The target is Cx9C motif-containing protein 4, from Endopterygota.

Target sequence: MRPKDPCKANACMIQKCLNENNYQESACTEVIELMRLCCVKWGTKSFVCNGIKTEKPEGTKAEGIKST

Starting antibody Fv: VH: QVQLVQSGGEVKKPGASVKVSCKASGYTPENYVYSWVRQAPGQGLEWMGWIDFDNGDTNYEQKFQGRVTMTTDTSTGTAYMELRSLTSDDTAVYYCARGYSDPDTGYLTLIFFVWGQGTTVTVSS VL: DIQLTQSPDSLAVSLGERATINCKSSQSLLDEDDGNNDLAWYQQKPGQPPKLLIYWATYRYSGVPDRFSGSGSGTDFTLTISSLQAEDVAVYYCQQSKNYLVTFGGGTKVDIK

A model of the two together, with the target as the first chain:
Amino acid sequence: MRPKDPCKANACMIQKCLNENNYQESACTEVIELMRLCCVKWGTKSFVCNGIKTEKPEGTKAEGIKST
Amino acid sequence: QVQLVQSGGEVKKPGASVKVSCKASGYTPENYVYSWVRQAPGQGLEWMGWIDFDNGDTNYEQKFQGRVTMTTDTSTGTAYMELRSLTSDDTAVYYCARGYSDPDTGYLTLIFFVWGQGTTVTVSS
Amino acid sequence: DIQLTQSPDSLAVSLGERATINCKSSQSLLDEDDGNNDLAWYQQKPGQPPKLLIYWATYRYSGVPDRFSGSGSGTDFTLTISSLQAEDVAVYYCQQSKNYLVTFGGGTKVDIK
């Protein structure tokens, strides 16, 4: 068994939503955003997060961390 | 678009109970936490508690502890909120709203991406 | 319990002008594990449920127009509407969820001047 990806459950939710909505992504905004939240949290520790936008918006005050 | 569909409005007398249902259209709700939020006429939003849909864990706001019961029916995909011992102060629109429950860690994300249409409960003698 | 205080209670802003809404928390909303603040902003129009605008203080939900932005960290947060449109007339609420408890701010009504 491969190690469990921390965002695999979110990817599965997207697949279920797409299956129920004739693969219309606009109907699945909620689960797609949940994936973004997961990928912000886990970053490179999640293989399924490749290519997901994870940069913090400029309005964030990041103590000791510079925005990229 | 996913919708949370709530049961219809109700008129109740003081001392009665009300049970409101909330069902997601088209998606199995195994990874969600459902919150119930009410809004009295002309007032702000008041959180009542949440229920983790998958495992049935609940957390009630202290004001409602002892008067509220939240449940789920996984076979129908429906969440319920029951409020007992109603008074006129309980007249409000009752919303369900959902966030995420991580099935592996139990971490809850109480950001409400989807809301129900609301259920008006009127308590009058 | 964590209390949220919104200010102002109401404001009137000319079309195309900036609207600024503040939310102050009685305790820090910063989650030290992931560096995000547990604060969200919602818009509610009469007769409608709230709609999510901003989560984690600064992340704009998909489909929310770019004129909406959130800023702040810790205890002081701001929702900004950079160029007010007619459809932005609504009540705006901040919401915190630290420690799996939820509190809403009292709301800020935005009208056109």

All structures and effects here are computed rather than measured, each effect resting on how a structure prediction model judges the interface. Numbering is sequential along each chain; H: and L: mark the binder's heavy and light chains, and unprefixed residues are the target's.

## Design 1

L:Y59, in CDR-L2, lies against R36, V40, K56 and P57. True or false: relative to the starting design, our first reference, L:Y59N is predicted to favor binding.

Prediction: False; it would disfavor binding. The model cannot place this variant with confidence. Asparagine is small and polar, and probably cannot replace a broad ring against valine and proline.

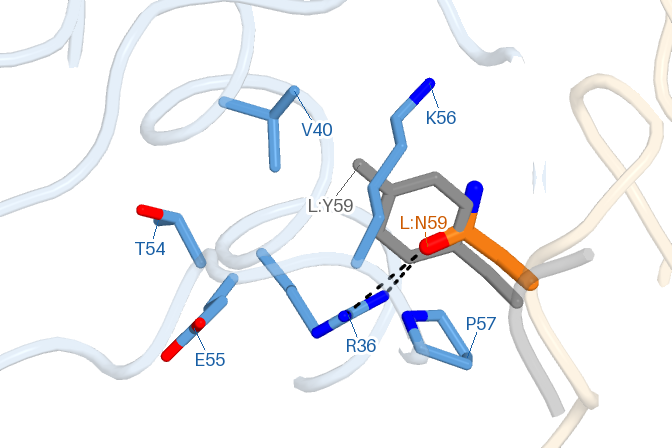
L:Y59N near R36, V40, K56 and P57, with the old side chain gray, the new one orange and target residues blue. Each close-up shows one of several predicted models, with close polar atoms joined by dashes; the description keeps to bonds found in a majority of the models.

## Design 2

H:E30, in CDR-H1, forms a salt bridge with K16. Does H:E30N improve predicted binding?

Prediction: No, it stays about the same. The neutral asparagine keeps no consistent contact with the target, so the salt bridge appears to be worth little. The reference is unchanged.

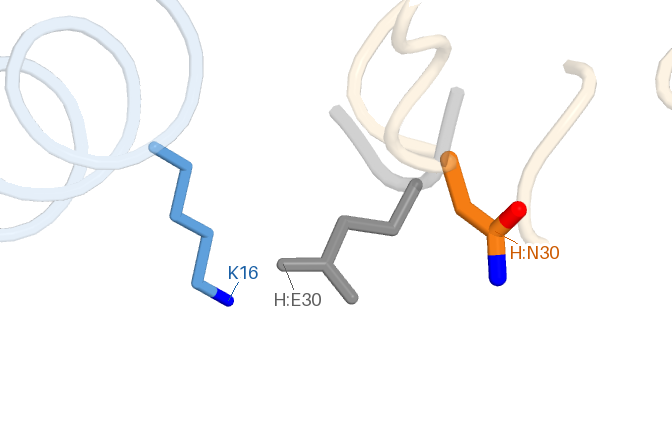
H:E30N beside K16.

## Design 3

H:P29, in CDR-H1, has no regular target contact. In CDR-H3, H:D104 forms a salt bridge with K4, and H:F113 rests on E30, E33, L34 and L37. Would H:P29Y + H:D104T + H:F113L be a predicted gain or loss for binding?

Prediction: A gain, and this becomes the reference. H:Y29 also stays off the target, H:T104 only brushes K4, and H:L113 keeps E30, E33 and L34. Elsewhere, H:V2 reaches E30, H:Y32 reaches L34, and L:S62 hydrogen-bonds to E33. The smaller leucine may let its neighbors settle closer to this helix, but no single substitution can be credited.

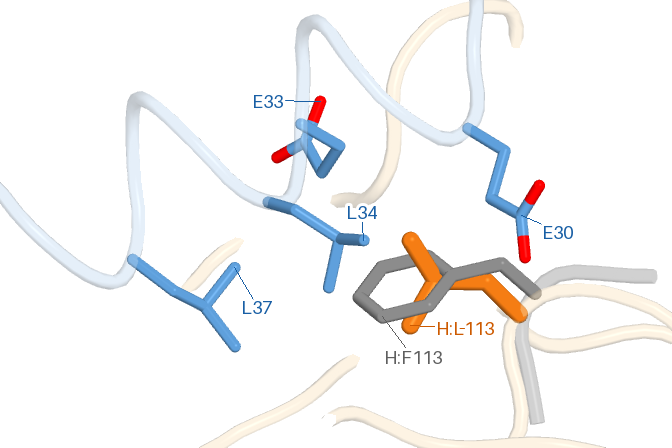
H:F113L among E30, E33, L34 and L37.

## Design 4

L:D34, in CDR-L1, makes marginal contact with K41. True or false: relative to the reference, L:D34S is expected to favor binding.

Prediction: False; binding would be essentially unaffected. The serine does not engage the target, and H:V2 loses its contact with E30. The aspartate apparently contributes little in this setting.

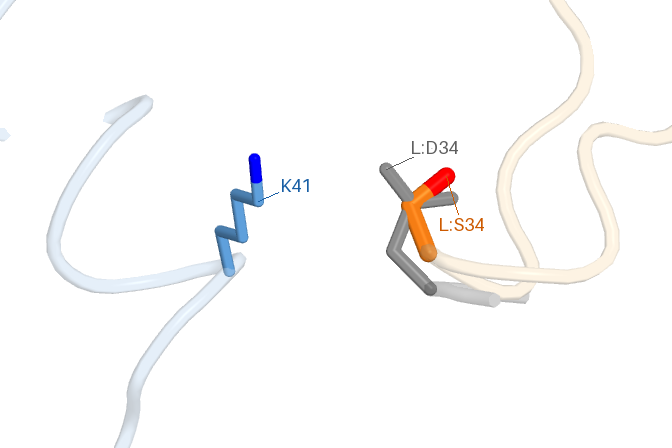
L:D34S beside K41.

## Design 5

H:Y27, in CDR-H1, sits against K16, C17 and E20. Does H:Y27M strengthen modelled binding?

Prediction: No, it stays about the same. Methionine only grazes K16, which suggests that the ring's contacts with this helix are dispensable.

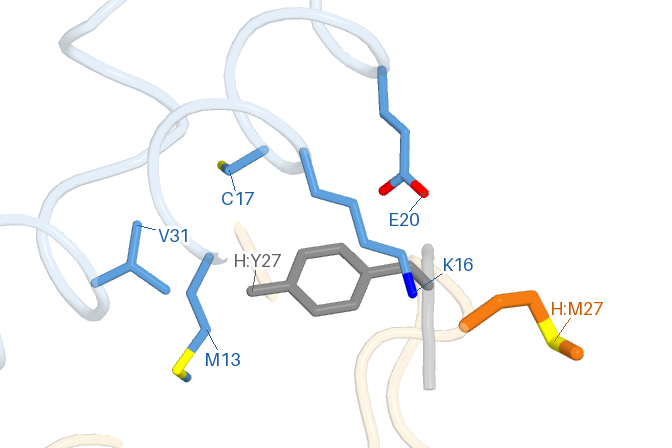
H:Y27M near K16, C17 and E20.

## Design 6

H:Y32, in CDR-H1, touches M13, E30 and L34 and hydrogen-bonds to E30. Would H:Y32S be a gain or a loss for predicted binding?

Prediction: A loss, with no reliable placement of the binder. Serine retains a hydroxyl but is probably too short to deliver it to E30, and it has no ring to cover the nonpolar M13 and L34.

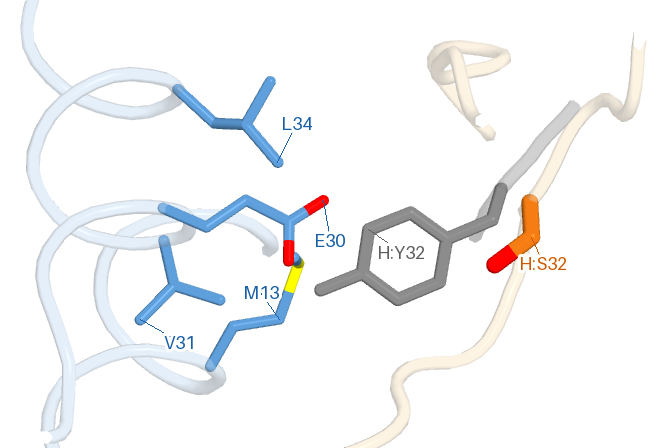
H:Y32S among M13, E30 and L34.

## Design 7

The reference still has H:Y32 against M13 and L34, hydrogen-bonded to E30. True or false: H:Y32R is predicted to favor binding.

Prediction: False; it would disfavor binding. Arginine could in principle pair with E30, yet it forms no lasting target contact. H:Y29 now hydrogen-bonds to E30 and touches V31, while H:V2 loses E30 and H:N31 loses M13. Taken with the serine result, this suggests that the site needs a ring and a hydrogen-bond donor together, as tyrosine provides.

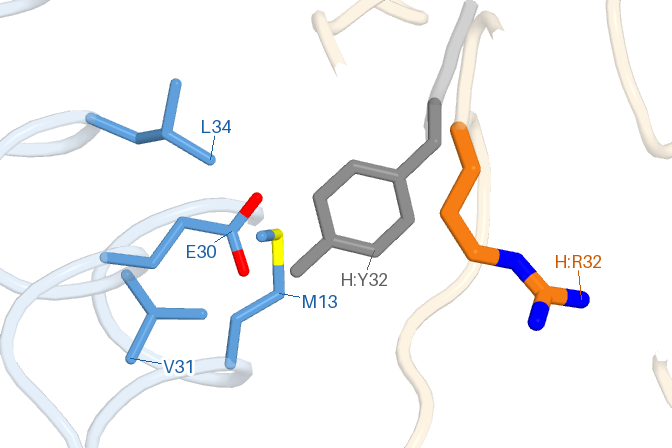
H:Y32R among M13, E30, V31 and L34.

## Design 8

H:Y107, in CDR-H3, skims K41. The framework residue L:Y55 lies on E33 and L37 and hydrogen-bonds to E33, as does L:S62 of CDR-L2. Does H:Y107D + L:Y55R + L:S62Q improve predicted binding?

Prediction: No, it is much worse, and the docking is uncertain. Both light-chain hydrogen-bond partners of E33 change at once, and the ring over L37 disappears. That is a plausible cause, although the three effects cannot be separated.

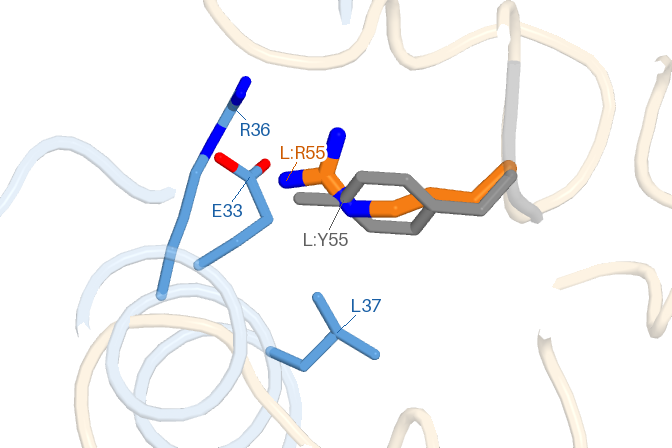
L:Y55R near E33, R36 and L37, with the variant laid onto the earlier design's pose.

## Design 9

H:Y27 contacts K16, C17 and E20 in the reference. Would H:Y27L be a predicted gain or loss for binding?

Prediction: Neither one. Leucine retains only E20. Like methionine, it serves about as well as tyrosine, so this position does not seem to need an aromatic ring.

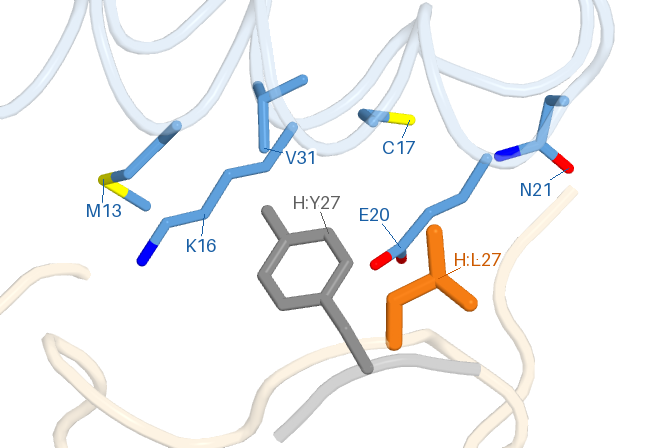
H:Y27L near K16, C17 and E20.

## Design 10

L:S62 hydrogen-bonds to E33 through both backbone and side chain. True or false: relative to the reference, L:S62E is expected to favor binding.

Prediction: False; it would disfavor binding. The model finds no dependable arrangement for the complex. A small hydrogen-bond donor has become a longer, negatively charged side chain, which likely crowds and repels E33.

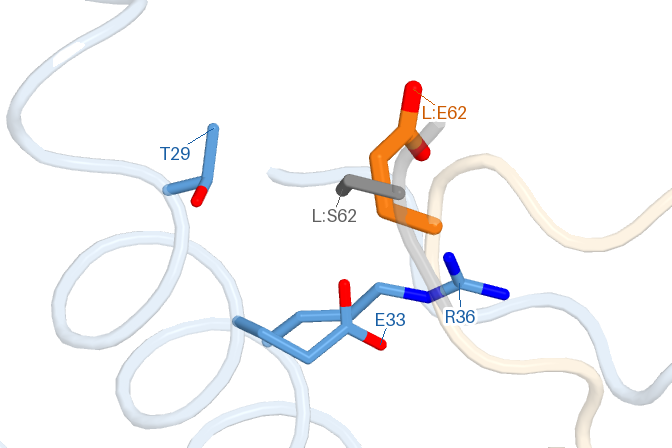
L:S62E near T29, E33 and R36.

## Design 11

In the reference, L:Y59 rests against V40, K56 and P57. Does L:Y59H raise predicted binding?

Prediction: No, it falls. Histidine reaches the same residues, so the contacts alone do not explain the loss. Since asparagine also does worse, tyrosine's larger, less polar surface may be what matters.

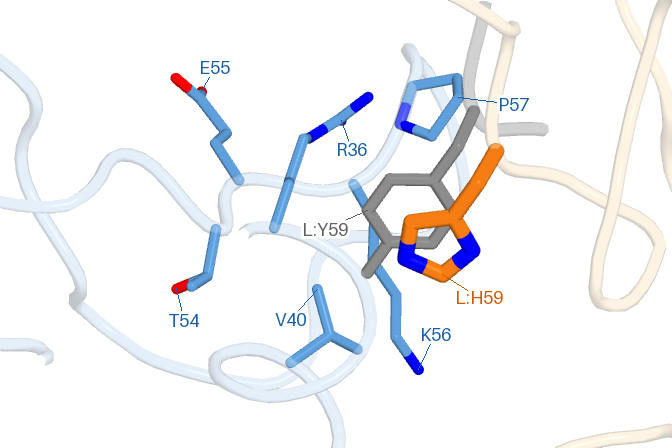
L:Y59H near V40, K56 and P57.

## Design 12

L:R60, in CDR-L2, makes a backbone hydrogen bond to R36. Would L:R60G be a gain or a loss for modelled binding?

Prediction: Neither one. Glycine keeps that bond, as expected for an interaction that needs no side chain. L:S62 loses its side-chain hydrogen bond to E33 without evident cost, suggesting that the loss in design 10 comes more from adding glutamate than from removing the hydroxyl.

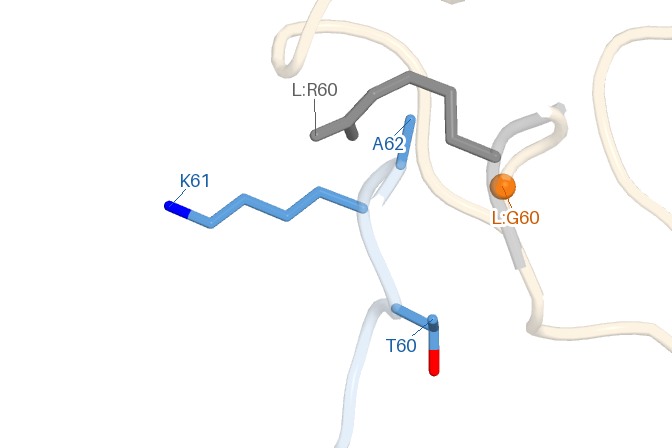
L:R60G near T60, K61 and A62.

## Design 13

H:Y107 has only a glancing contact with K41. True or false: relative to the reference, H:Y107E is predicted to favor binding.

Prediction: True, and this becomes the reference. Glutamate forms a salt bridge with K41, so the gain probably comes from replacing a little-used ring with a complementary charge. Design 8 also puts an acid here, but its light-chain substitutions may mask any benefit.

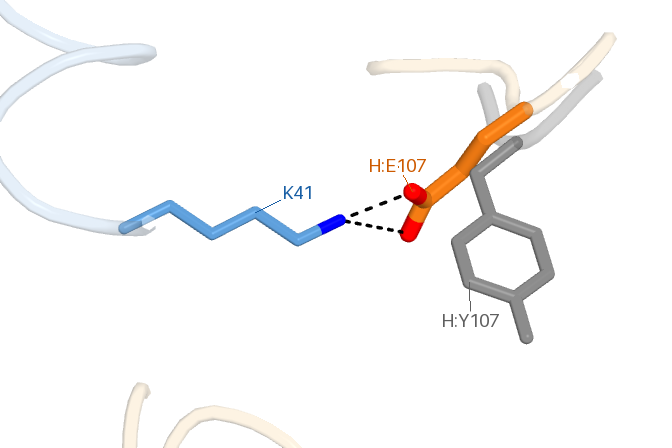
H:Y107E beside K41.

## Design 14

H:E107 pairs with K41, and H:L113 touches E30, E33 and L34. L:Y55 covers L37 and hydrogen-bonds to E33. Does H:E107K + H:L113W + L:Y55R improve predicted binding?

Prediction: No, it is far worse, and the binder's position is unresolved. Lysine would face the like-charged K41, tryptophan may be too bulky against the helix, and arginine removes the ring from L37. Any of these could contribute. L:Y55R also appears in design 8, which makes it suspect, but it is never tested alone.

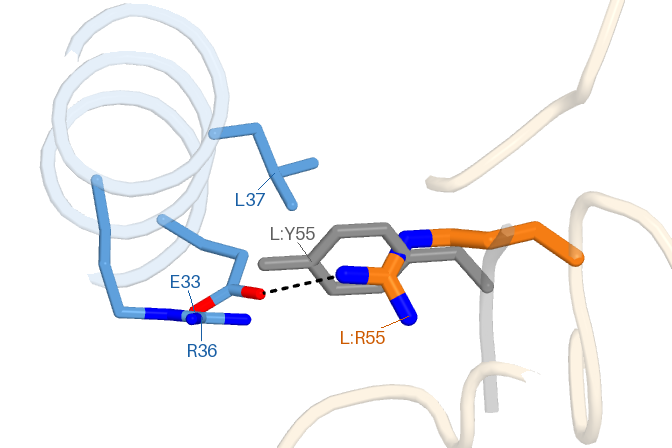
L:Y55R near E33, R36 and L37.

## Design 15

H:G26, in CDR-H1, just reaches E20. Would H:G26K be a predicted gain or loss for binding?

Prediction: Neither one. Lysine brushes E20 and N21 without forming a salt bridge, and H:Y32 loses contact with L34. An opposite charge nearby seems to offer little unless the two groups actually pair.

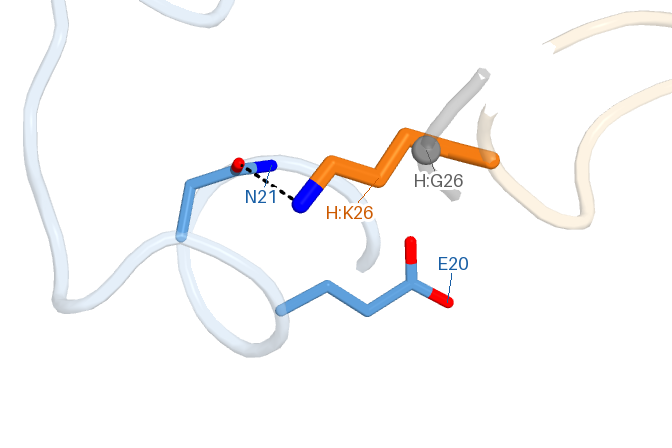
H:G26K near E20 and N21.

## Design 16

L:T58, in CDR-L2, lightly touches P57 and T60. True or false: relative to the reference, L:T58S is expected to favor binding.

Prediction: False; binding would be about the same. Serine makes similarly faint contacts with K56 and P57 in the same target loop, so threonine's extra methyl group appears unimportant.

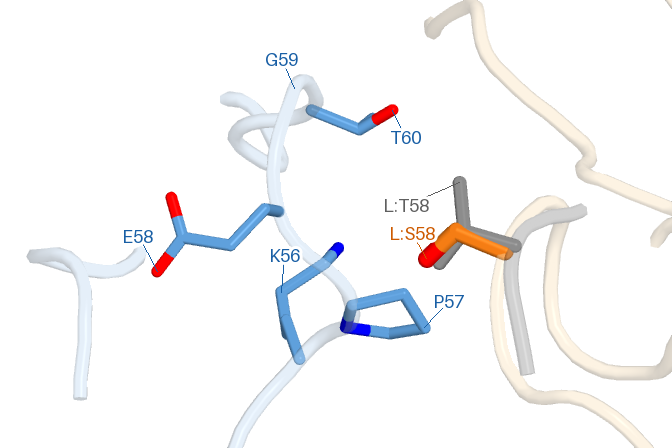
L:T58S near K56, P57 and T60.

## Design 17

In the current reference, H:Y27 lies against C17, E20 and V31 and hydrogen-bonds to E30. H:I111, in CDR-H3, grazes L37, and L:T58 grazes P57 and T60. Does H:Y27R + H:I111N + L:T58S strengthen predicted binding?

Prediction: No, it is much weaker. H:R27 only skims K16 and E20, H:N111 remains at the edge of L37, and L:S58 settles against T60. L:Y61 loses T29. Because L:T58S is neutral alone, suspicion falls on the heavy-chain pair. Position H:27 may accept nonpolar replacements but not a charge, or H:I111 may help shape its loop; this design cannot distinguish the two.

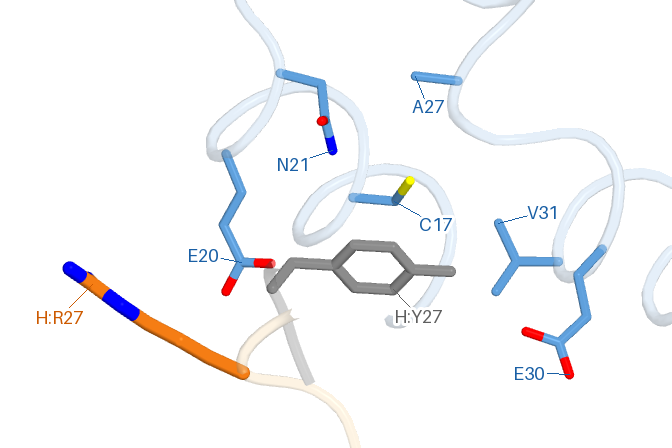
H:Y27R near C17, E20, E30 and V31.

## Design 18

H:D102, in CDR-H3, makes slight contact with P6. Would H:D102N be a gain or a loss for predicted binding?

Prediction: A gain, and this becomes the reference. Asparagine hydrogen-bonds to the backbone of P6, while H:T104 now rests on K4 and P6, and H:T105 on P6. An amide can donate a hydrogen bond to a backbone carbonyl, which a charged aspartate cannot, and this probably draws CDR-H3 closer to the target's N-terminal loop.

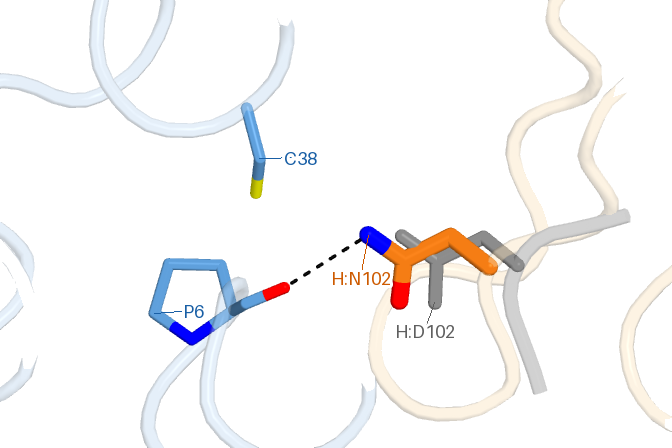
H:D102N near P6 and C38.

## The resulting binder

Design 18 is the best overall, carrying H:P29Y + H:D102N + H:D104T + H:Y107E + H:F113L with the light chain unchanged. Its predicted binding is far better than that of the starting design, although the modelled interface is only moderately confident.

Final sequence: VH: QVQLVQSGGEVKKPGASVKVSCKASGYTYENYVYSWVRQAPGQGLEWMGWIDFDNGDTNYEQKFQGRVTMTTDTSTGTAYMELRSLTSDDTAVYYCARGYSNPTTGELTLIFLVWGQGTTVTVSS VL: DIQLTQSPDSLAVSLGERATINCKSSQSLLDEDDGNNDLAWYQQKPGQPPKLLIYWATYRYSGVPDRFSGSGSGTDFTLTISSLQAEDVAVYYCQQSKNYLVTFGGGTKVDIK

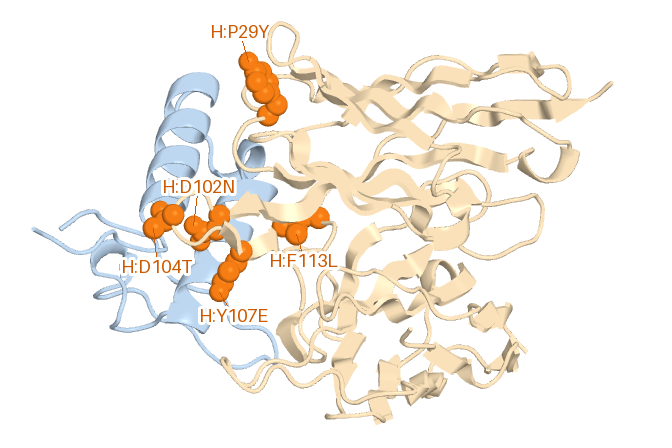
The whole final complex, with the target pale blue, the binder pale orange and side chains that differ from the start shown as orange spheres.

## What this target wants

The predictions favor tyrosines over the target's nonpolar patches. H:Y32 covers M13 and L34 while hydrogen-bonding to E30, and L:Y59 lies against V40, K56 and P57; every replacement tried at either position does worse. L:Y55 plays a similar role at E33 and L37, though the evidence for keeping it comes only from combined substitutions. H:R98 pairs with E30, H:Y100 meets N10, M13 and L34, and L:W56 covers L37 and V40, but these are untested.

In CDR-H3, the predictions favor glutamate at H:107 for K41 and asparagine at H:102 for the P6 backbone. Leucine at H:113, threonine at H:104 and the CDR-H1 tyrosine at H:29 are supported only as a group. Beside E33, the small, neutral L:S62 is preferred to glutamate.

The substitutions tried singly at H:26, H:27, H:30, L:34, L:58 and L:60 make little predicted difference. The model argues against trading the key tyrosines for smaller or charged residues and against placing an acid beside E33. It also disfavors the combinations containing arginine at L:55 or H:27, without establishing which substitution is responsible.